Engineer: What surface does this antibody Fv cover on its target, YALI0D11125p from Yarrowia?

The target sequence: MSFPTTPRINSGLLGDFYGKTVRIIGKVESQDGEIVNLDANGPVKVKSDGSDYVVGHFYEVVGKVEGSDQIVGLTATDFGENINPEQVKKLVGYCQKFPSVFGEA

The starting design: VH: EVKLEESGGGLVQPGRSMKLSCVASGFNLNDLIINWVRQSPEKGLEWIAQIDSFEDELETYYSDSVKGRFTISRDDSKSSVYLQMKNLRSEDMGIYYCTWFTKSSINWGQGTSVTVSS VL: DVVMTQTPLSLPVSLGDQASISCRSSQSPQNNIFPNNVHWYLQKPGQSPKLLIHRTSNRDSGVPDRFSGSGSGTDFTLKISRVEAEDLGVYFCSQAGVDSFTFGGGTKLELK

Structure prediction before any mutation:
Amino acid sequence: MSFPTTPRINSGLLGDFYGKTVRIIGKVESQDGEIVNLDANGPVKVKSDGSDYVVGHFYEVVGKVEGSDQIVGLTATDFGENINPEQVKKLVGYCQKFPSVFGEA
Amino acid sequence: EVKLEESGGGLVQPGRSMKLSCVASGFNLNDLIINWVRQSPEKGLEWIAQIDSFEDELETYYSDSVKGRFTISRDDSKSSVYLQMKNLRSEDMGIYYCTWFTKSSINWGQGTSVTVSS
Amino acid sequence: DVVMTQTPLSLPVSLGDQASISCRSSQSPQNNIFPNNVHWYLQKPGQSPKLLIHRTSNRDSGVPDRFSGSGSGTDFTLKISRVEAEDLGVYFCSQAGVDSFTFGGGTKLELK
């Protein structure tokens, strides 16, 4: 028995995953209270638990998709500033196209 | 099931050029990531180059050991991937495999042998 | 560049033995947005490598359940619960990245 997968997606894929738990890697552009604005190859709003995110850092957020531009954040991991966004975009594409190689174990 | 087959190996003198091919039977290349990997007794399996189509752009990557000397390319009308090898050295000798990723597996061809000898 | 360090280089066994092969990735966990996934292959004499295990622990189609993979972080293990004659050959581990594909040095599983 395996855990349900949490697919890696970006802004453009949110509509395909309504109601599902996903992983999104993006750069924090701003935080206004509980709403964190990420850039994940496009805008994503994360409804957080009030935790502080560092503007300019990349985070991996595990959350449930609740709208065309919004997820409810469950957990987040800070990856700092030194992330190549073009590689993140390719990772998302490769995870969708080649799950046998790039999917979660 | 996608199958790719290598060809073009053989004997070549140091400093000369050789072109390898990897051909898909009955499929196009659009849903594949294709690599060349070589095997020698001294270095084992060594990745050489990768080609993929991402968002309608061909993207290529090379190991440091072959940058500037080898070129990976593809021709979709022939369902083929090529490895153009220039300025061959004795350390380039080995069996060259194409490998390809699909949504379900990581696959290997049968290999083509490259011998670099004077 | 990722370096995959595989041990042992040679593993002599008797048929029916348990065998264990290790693979260590040099990939730093710092700033690592990609999951560390290791793939395992068997190359029998005169053949090309064939996939056994993908993404650390998932057996490829048709691979017997005596093969199992595990690991996390930088340390990965392939185990064979009871070695059979058809399991002899050279085992390789690898990692695939967006722009790279790197291999361990191989482990020869051979009869004592």

Analyst: Mainly a helical stretch from target Q87 to F102, mixing lysines with hydrophobic side chains, plus nearby strands and loops. All structures and outcomes here are computed, not measured. Numbering is sequential along each chain, and binder residues are marked heavy or light.

Engineer: The first round changes heavy N to D at position 30, D to G at 52 and S to I at 53, plus light G to F at 97. Is that a gain, a loss or neutral for binding?

Analyst: Neutral, by prediction, so the start remains the working design. Heavy G52 gives up a hydrogen bond and packing with target Y94, while heavy D30 gains a backbone hydrogen bond with target K97. These may offset each other.

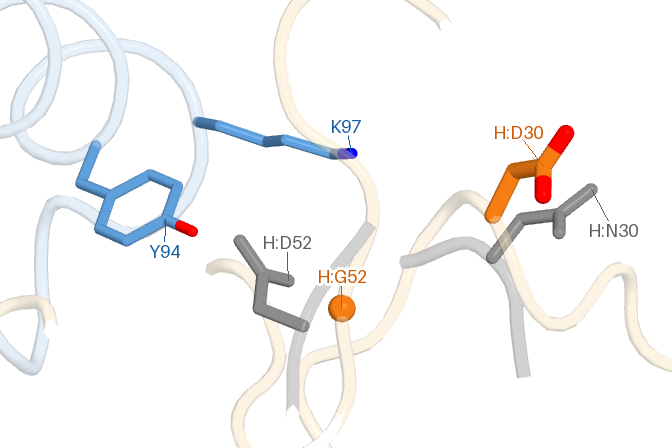
Heavy D to G at position 52 and N to D at 30 near target Y94 and K97, with old side chains gray, new ones orange and target residues blue. The close-ups each come from a single predicted structure, whose polar contacts are dashed; the text counts only contacts that most of the models share.

Engineer: Consider heavy E to D at position 55, with light P to T at 35 and V to W at 98. Do they raise, lower or preserve binding?

Analyst: They are predicted to preserve it and are not kept. The shorter heavy D55 still forms a salt bridge with target K89. Light T35 hydrogen-bonds to target R8 and E104. Light W98 reaches target Q87 and F102, but light A96 loses its contact with the latter.

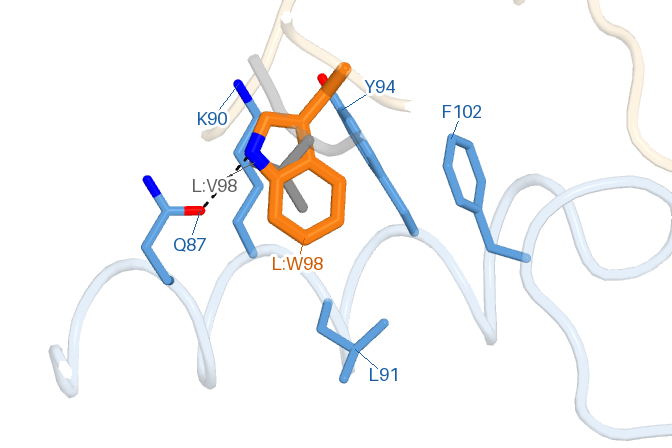
Light V to W at position 98 among target Q87, K90, L91, Y94 and F102.

Engineer: Tell me what heavy F to W at position 101, with light P to D at 35 and H to R at 54, does to affinity.

Analyst: Predicted affinity is about unchanged, so the start stays. Heavy W101 covers target F98, V101 and F102, as phenylalanine does. Light D35 gains salt bridges with target R8 and R23, while light R54 loses a hydrogen bond to target S100.

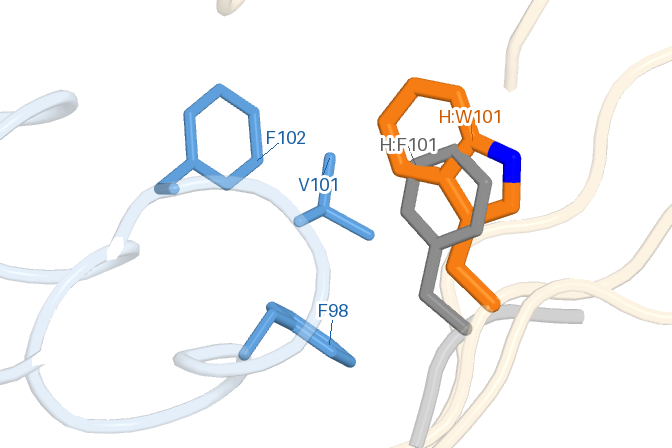
Heavy F to W at position 101 beside target F98, V101 and F102.

Engineer: Do heavy L to I at position 32, F to M at 101 and K to Y at 103 leave binding unchanged?

Analyst: Yes, roughly, as modelled, and none is retained. Heavy M101 keeps only target V101, and heavy Y103 trades backbone hydrogen bonds with target S100 for packing against P99. The contacts don't explain why this costs so little.

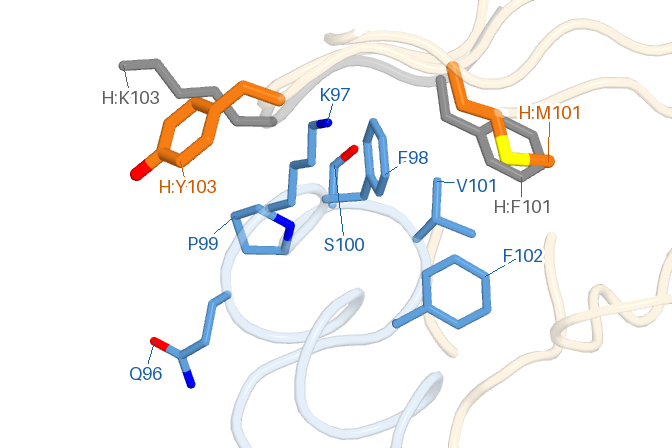
Heavy K to Y at position 103 and F to M at 101 along target Q96 through F102.

Engineer: Explain what heavy I to N at position 33, S to A at 104 and I to Q at 106, with light T to H at 56, do to binding.

Analyst: They greatly impair predicted binding and are discarded. In the working design, heavy I33 rests against target Y94 and F98, and heavy I106 against target V101. Polar replacements probably suit this hydrophobic patch poorly, but the variant cannot be placed reliably, so its contacts are unknown.

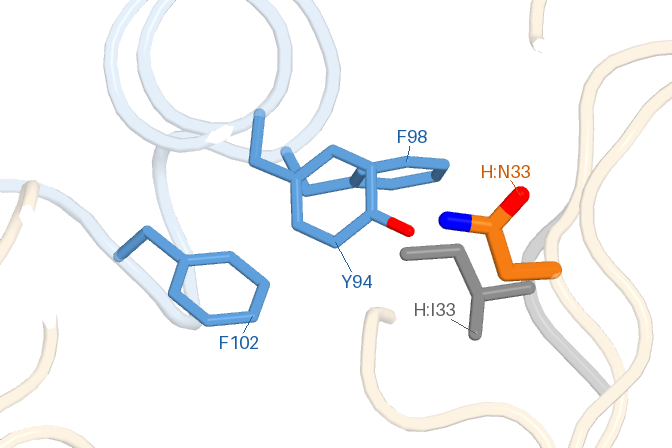
Heavy I to N at position 33, overlaid on the working design's pose, near target Y94, F98 and F102.

Engineer: With light F to L at position 34, N to T at 36 and A to P at 96, does the variant bind more tightly than the working design?

Analyst: Yes, by prediction, and it becomes the working design. Light P96 touches target V101 as well as F102, plausibly because its ring offers more nonpolar surface. Light L34 loses most of its packing, and light T36 has no stable contact. Elsewhere, heavy E55 and D56 gain salt bridges with target K97. No single mutation can take the credit.

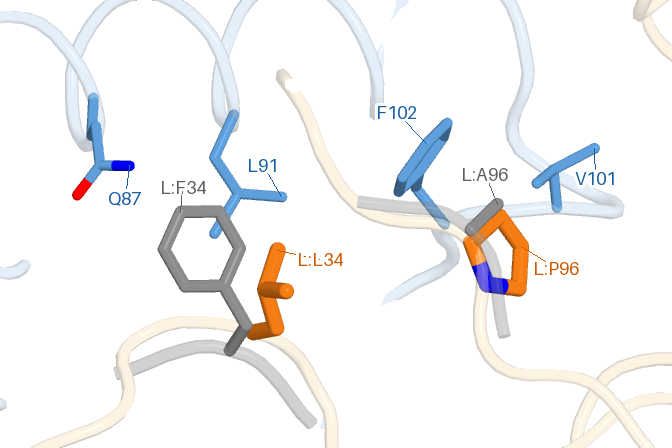
Light A to P at position 96 and F to L at 34 with target Q87, L91, V101 and F102.

Engineer: Label heavy D to N at position 52, S to T at 53 and S to N at 104 as gain, loss or neutral.

Analyst: Neutral in the predictions, so they are set aside. Uncharged heavy N52 loses a salt bridge with target K90 but still bonds to Y94. New hydrogen bonds, from heavy T53 to target K97 and heavy N104 to target S100, may compensate.

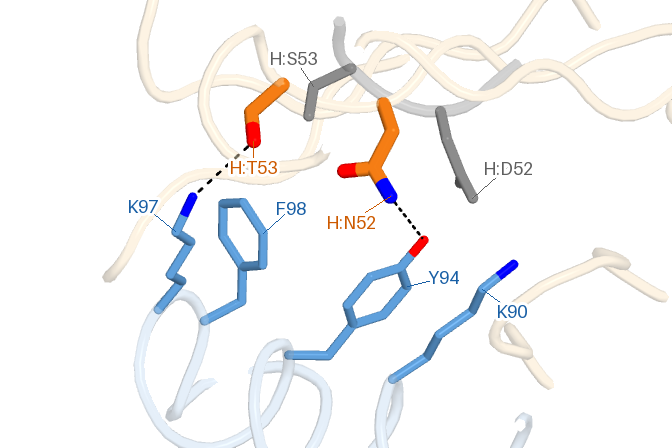
Heavy D to N at position 52 and S to T at 53 near target K90, Y94 and K97.

Engineer: Consider heavy D to L at position 56, with light L to K at 34 and R to Q at 55. Does binding rise, fall or hold?

Analyst: Predicted binding falls, so the working design stands. Heavy L56 exchanges a salt bridge with target K97 for packing on Y94. Light K34 brings charge near hydrophobic target F79, which may be costly. Light Q55 still bonds to the target backbone, at P99 and now G103 instead of S100.

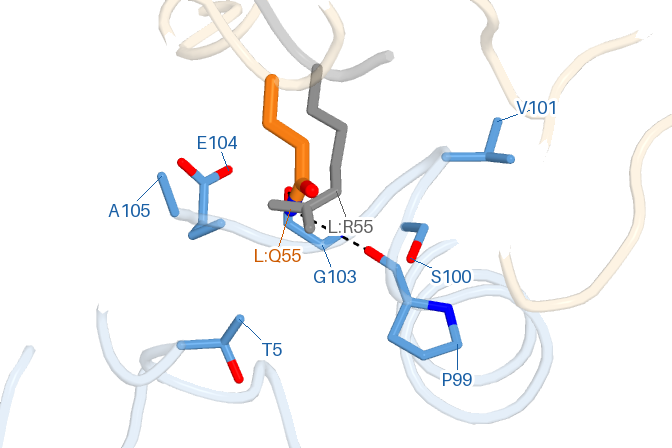
Light R to Q at position 55 beside target P99, S100 and G103.

Engineer: What do heavy D to Y at position 52, light R to V at 55 and light D to R at 99 do to affinity?

Analyst: They sharply lower predicted affinity and are dropped. Heavy Y52 loses polar bonds to target K90 and Y94, light V55 those to the target backbone, and light R99 the bond to target Q87. The added packing apparently cannot replace them.

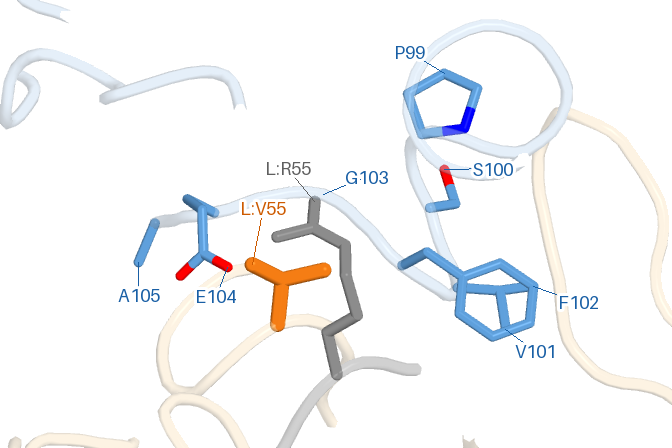
Light R to V at position 55 along target P99 through A105.

Engineer: Does heavy D to Y at position 52, now with light P to V at 35 and G to I at 97, leave binding unchanged?

Analyst: No, modelled binding goes down, and nothing is kept. Heavy Y52 hydrogen-bonds to target Y94 this time but cannot form the salt bridge with K90. Light V35 loses target L91, and light I33 slips off target Q87 and V88, so poorer packing may contribute.

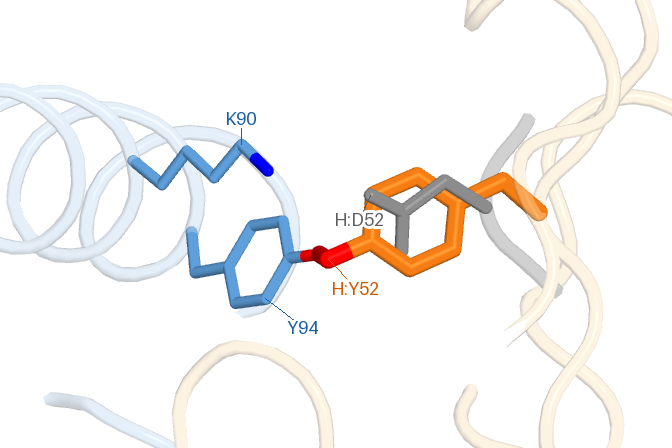
Heavy D to Y at position 52 near target K90 and Y94.

Engineer: Explain how heavy D to G at position 52, with light L to F at 34 and G to F at 97, affects binding.

Analyst: Computed binding stays about level, and the working design remains. Light F34 packs against target L91, light F97 only grazes target F102, and heavy G52 loses target K90 and Y94. The aspartate therefore seems dispensable, hinting that tyrosine's bulk or its accompanying mutations explain the previous losses.

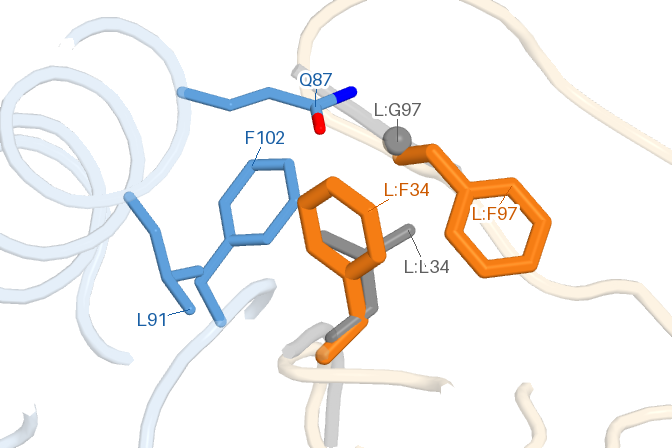
Light L to F at position 34 and G to F at 97 with target Q87, L91 and F102.

Engineer: Take heavy S to T at position 105, with light N to D at 31, P to K at 35 and H to Y at 54. Is binding tighter?

Analyst: No, it is predicted to be about as tight, so these are left behind. Heavy T105 loses a backbone hydrogen bond with target S100, and light K35 leaves target L91. Light Y54 shifts from target S100 to bond with S2, perhaps recovering some of that.

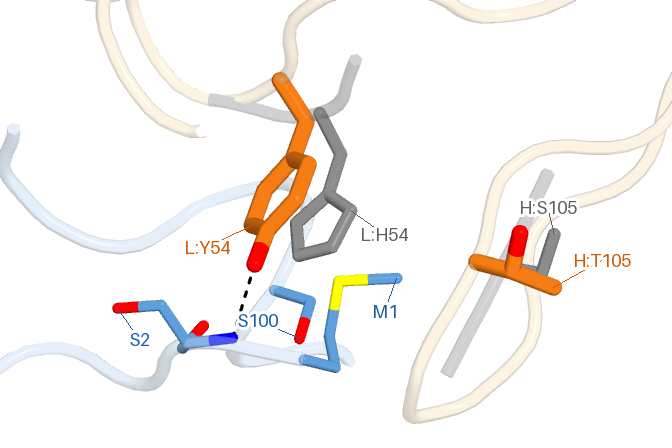
Light H to Y at position 54 and heavy S to T at 105 with target M1, S2 and S100.

Engineer: Gain, loss or neutral: heavy I to L at position 33, S to I at 53 and K to E at 103, plus light I to Y at 33?

Analyst: A predicted gain, and all enter the working design. Light Y33 swaps target I25 for F79, possibly a favorable aromatic pairing. The mutated heavy positions keep their contacts, while heavy D52, E55 and D56 lose salt bridges, so the contacts don't clearly explain the gain.

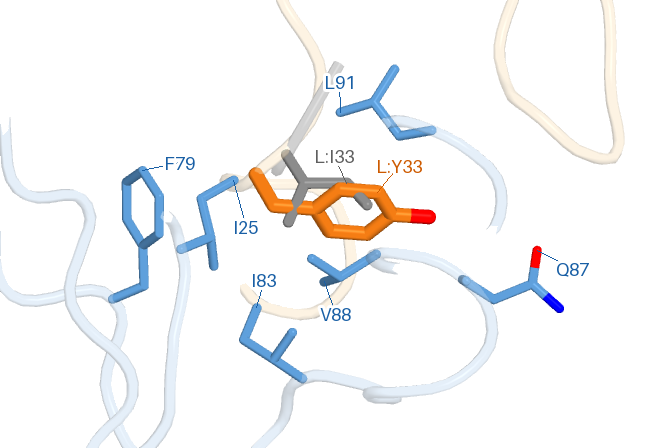
Light I to Y at position 33 among target I25, F79, I83, V88 and L91.

Engineer: Consider heavy F to Y at position 54, with light N to Y at 37 and R to L at 59. Do they raise, lower or preserve binding?

Analyst: They raise predicted binding and are carried forward. Light Y37 trades a hydrogen bond to target G103 for packing against F102, and light P29, N32 and L34 settle onto target F79, N82 and I83. Heavy Y54 stays on target K90, and light L59 makes no lasting contact. A better-seated light loop is a plausible cause.

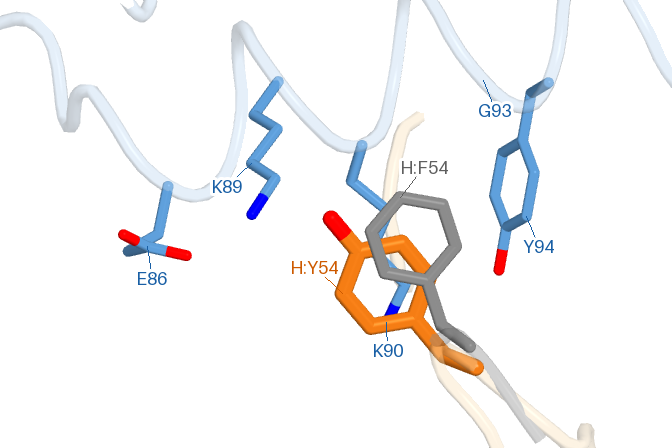
Heavy F to Y at position 54 near target K89, K90 and Y94.

Engineer: Tell me what heavy N to D at position 30 and D to V at 52, with light P to F at 35, do to affinity.

Analyst: They lower expected affinity and are not adopted. Heavy V52 touches target F98 but forfeits the hydrogen bond to Y94 and a salt bridge with K97. Light F35 loses target F79, and neighboring light residues lose their new contacts. A backbone hydrogen bond between heavy D30 and target K97 seems insufficient compensation.

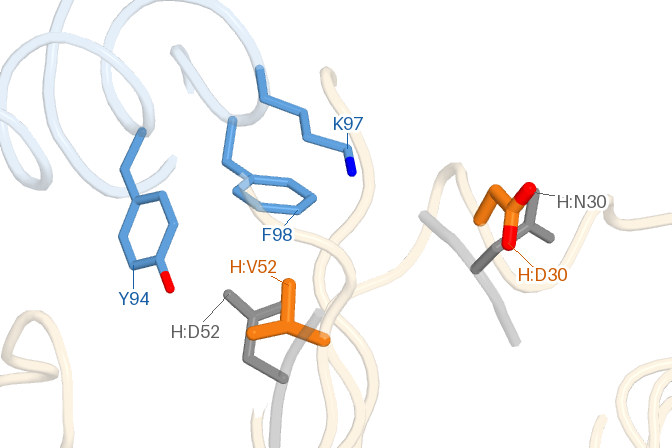
Heavy D to V at position 52 and N to D at 30 near target Y94, K97 and F98.

Engineer: Which design is best overall?

Analyst: The one combining rounds six, thirteen and fourteen. It is predicted to bind far better than the start, with a confidently modelled interface.

Its sequence: VH: EVKLEESGGGLVQPGRSMKLSCVASGFNLNDLLINWVRQSPEKGLEWIAQIDIYEDELETYYSDSVKGRFTISRDDSKSSVYLQMKNLRSEDMGIYYCTWFTESSINWGQGTSVTVSS VL: DVVMTQTPLSLPVSLGDQASISCRSSQSPQNNYLPTYVHWYLQKPGQSPKLLIHRTSNLDSGVPDRFSGSGSGTDFTLKISRVEAEDLGVYFCSQPGVDSFTFGGGTKLELK

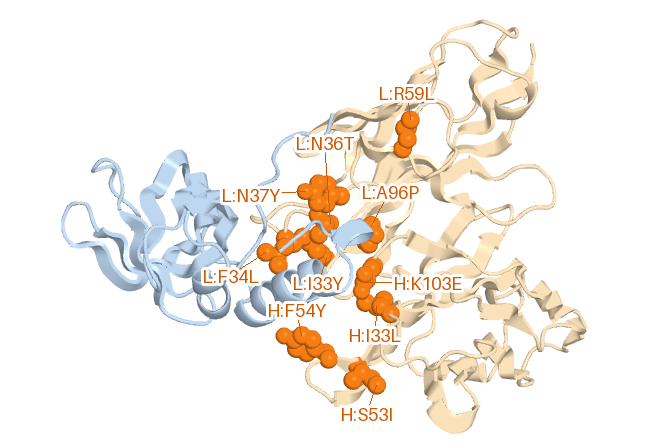
The final complex, with the target pale blue, the binder pale orange and side chains that differ from the start as orange spheres.

Engineer: What does this target want from a binder?

Analyst: The predictions favor nonpolar or aromatic cover over target Y94, F98, V101 and F102, supplied by heavy L33, F101 and I106 and light Y37 and P96. Light P29, L34, P35 and V98 extend that cover across target F79, I83 and L91. Acidic heavy D52, E55 and E59 and light D99 meet the target lysines, while light H39, H54 and R55 hydrogen-bond to the target backbone from P99 to V101.

Because mutations come in groups, the cautions are inferences. The predictions favor avoiding polar residues at heavy 33 and 106, tyrosine or valine at heavy 52, positive charge at light 34 and 99, and loss of the arginine at light 55.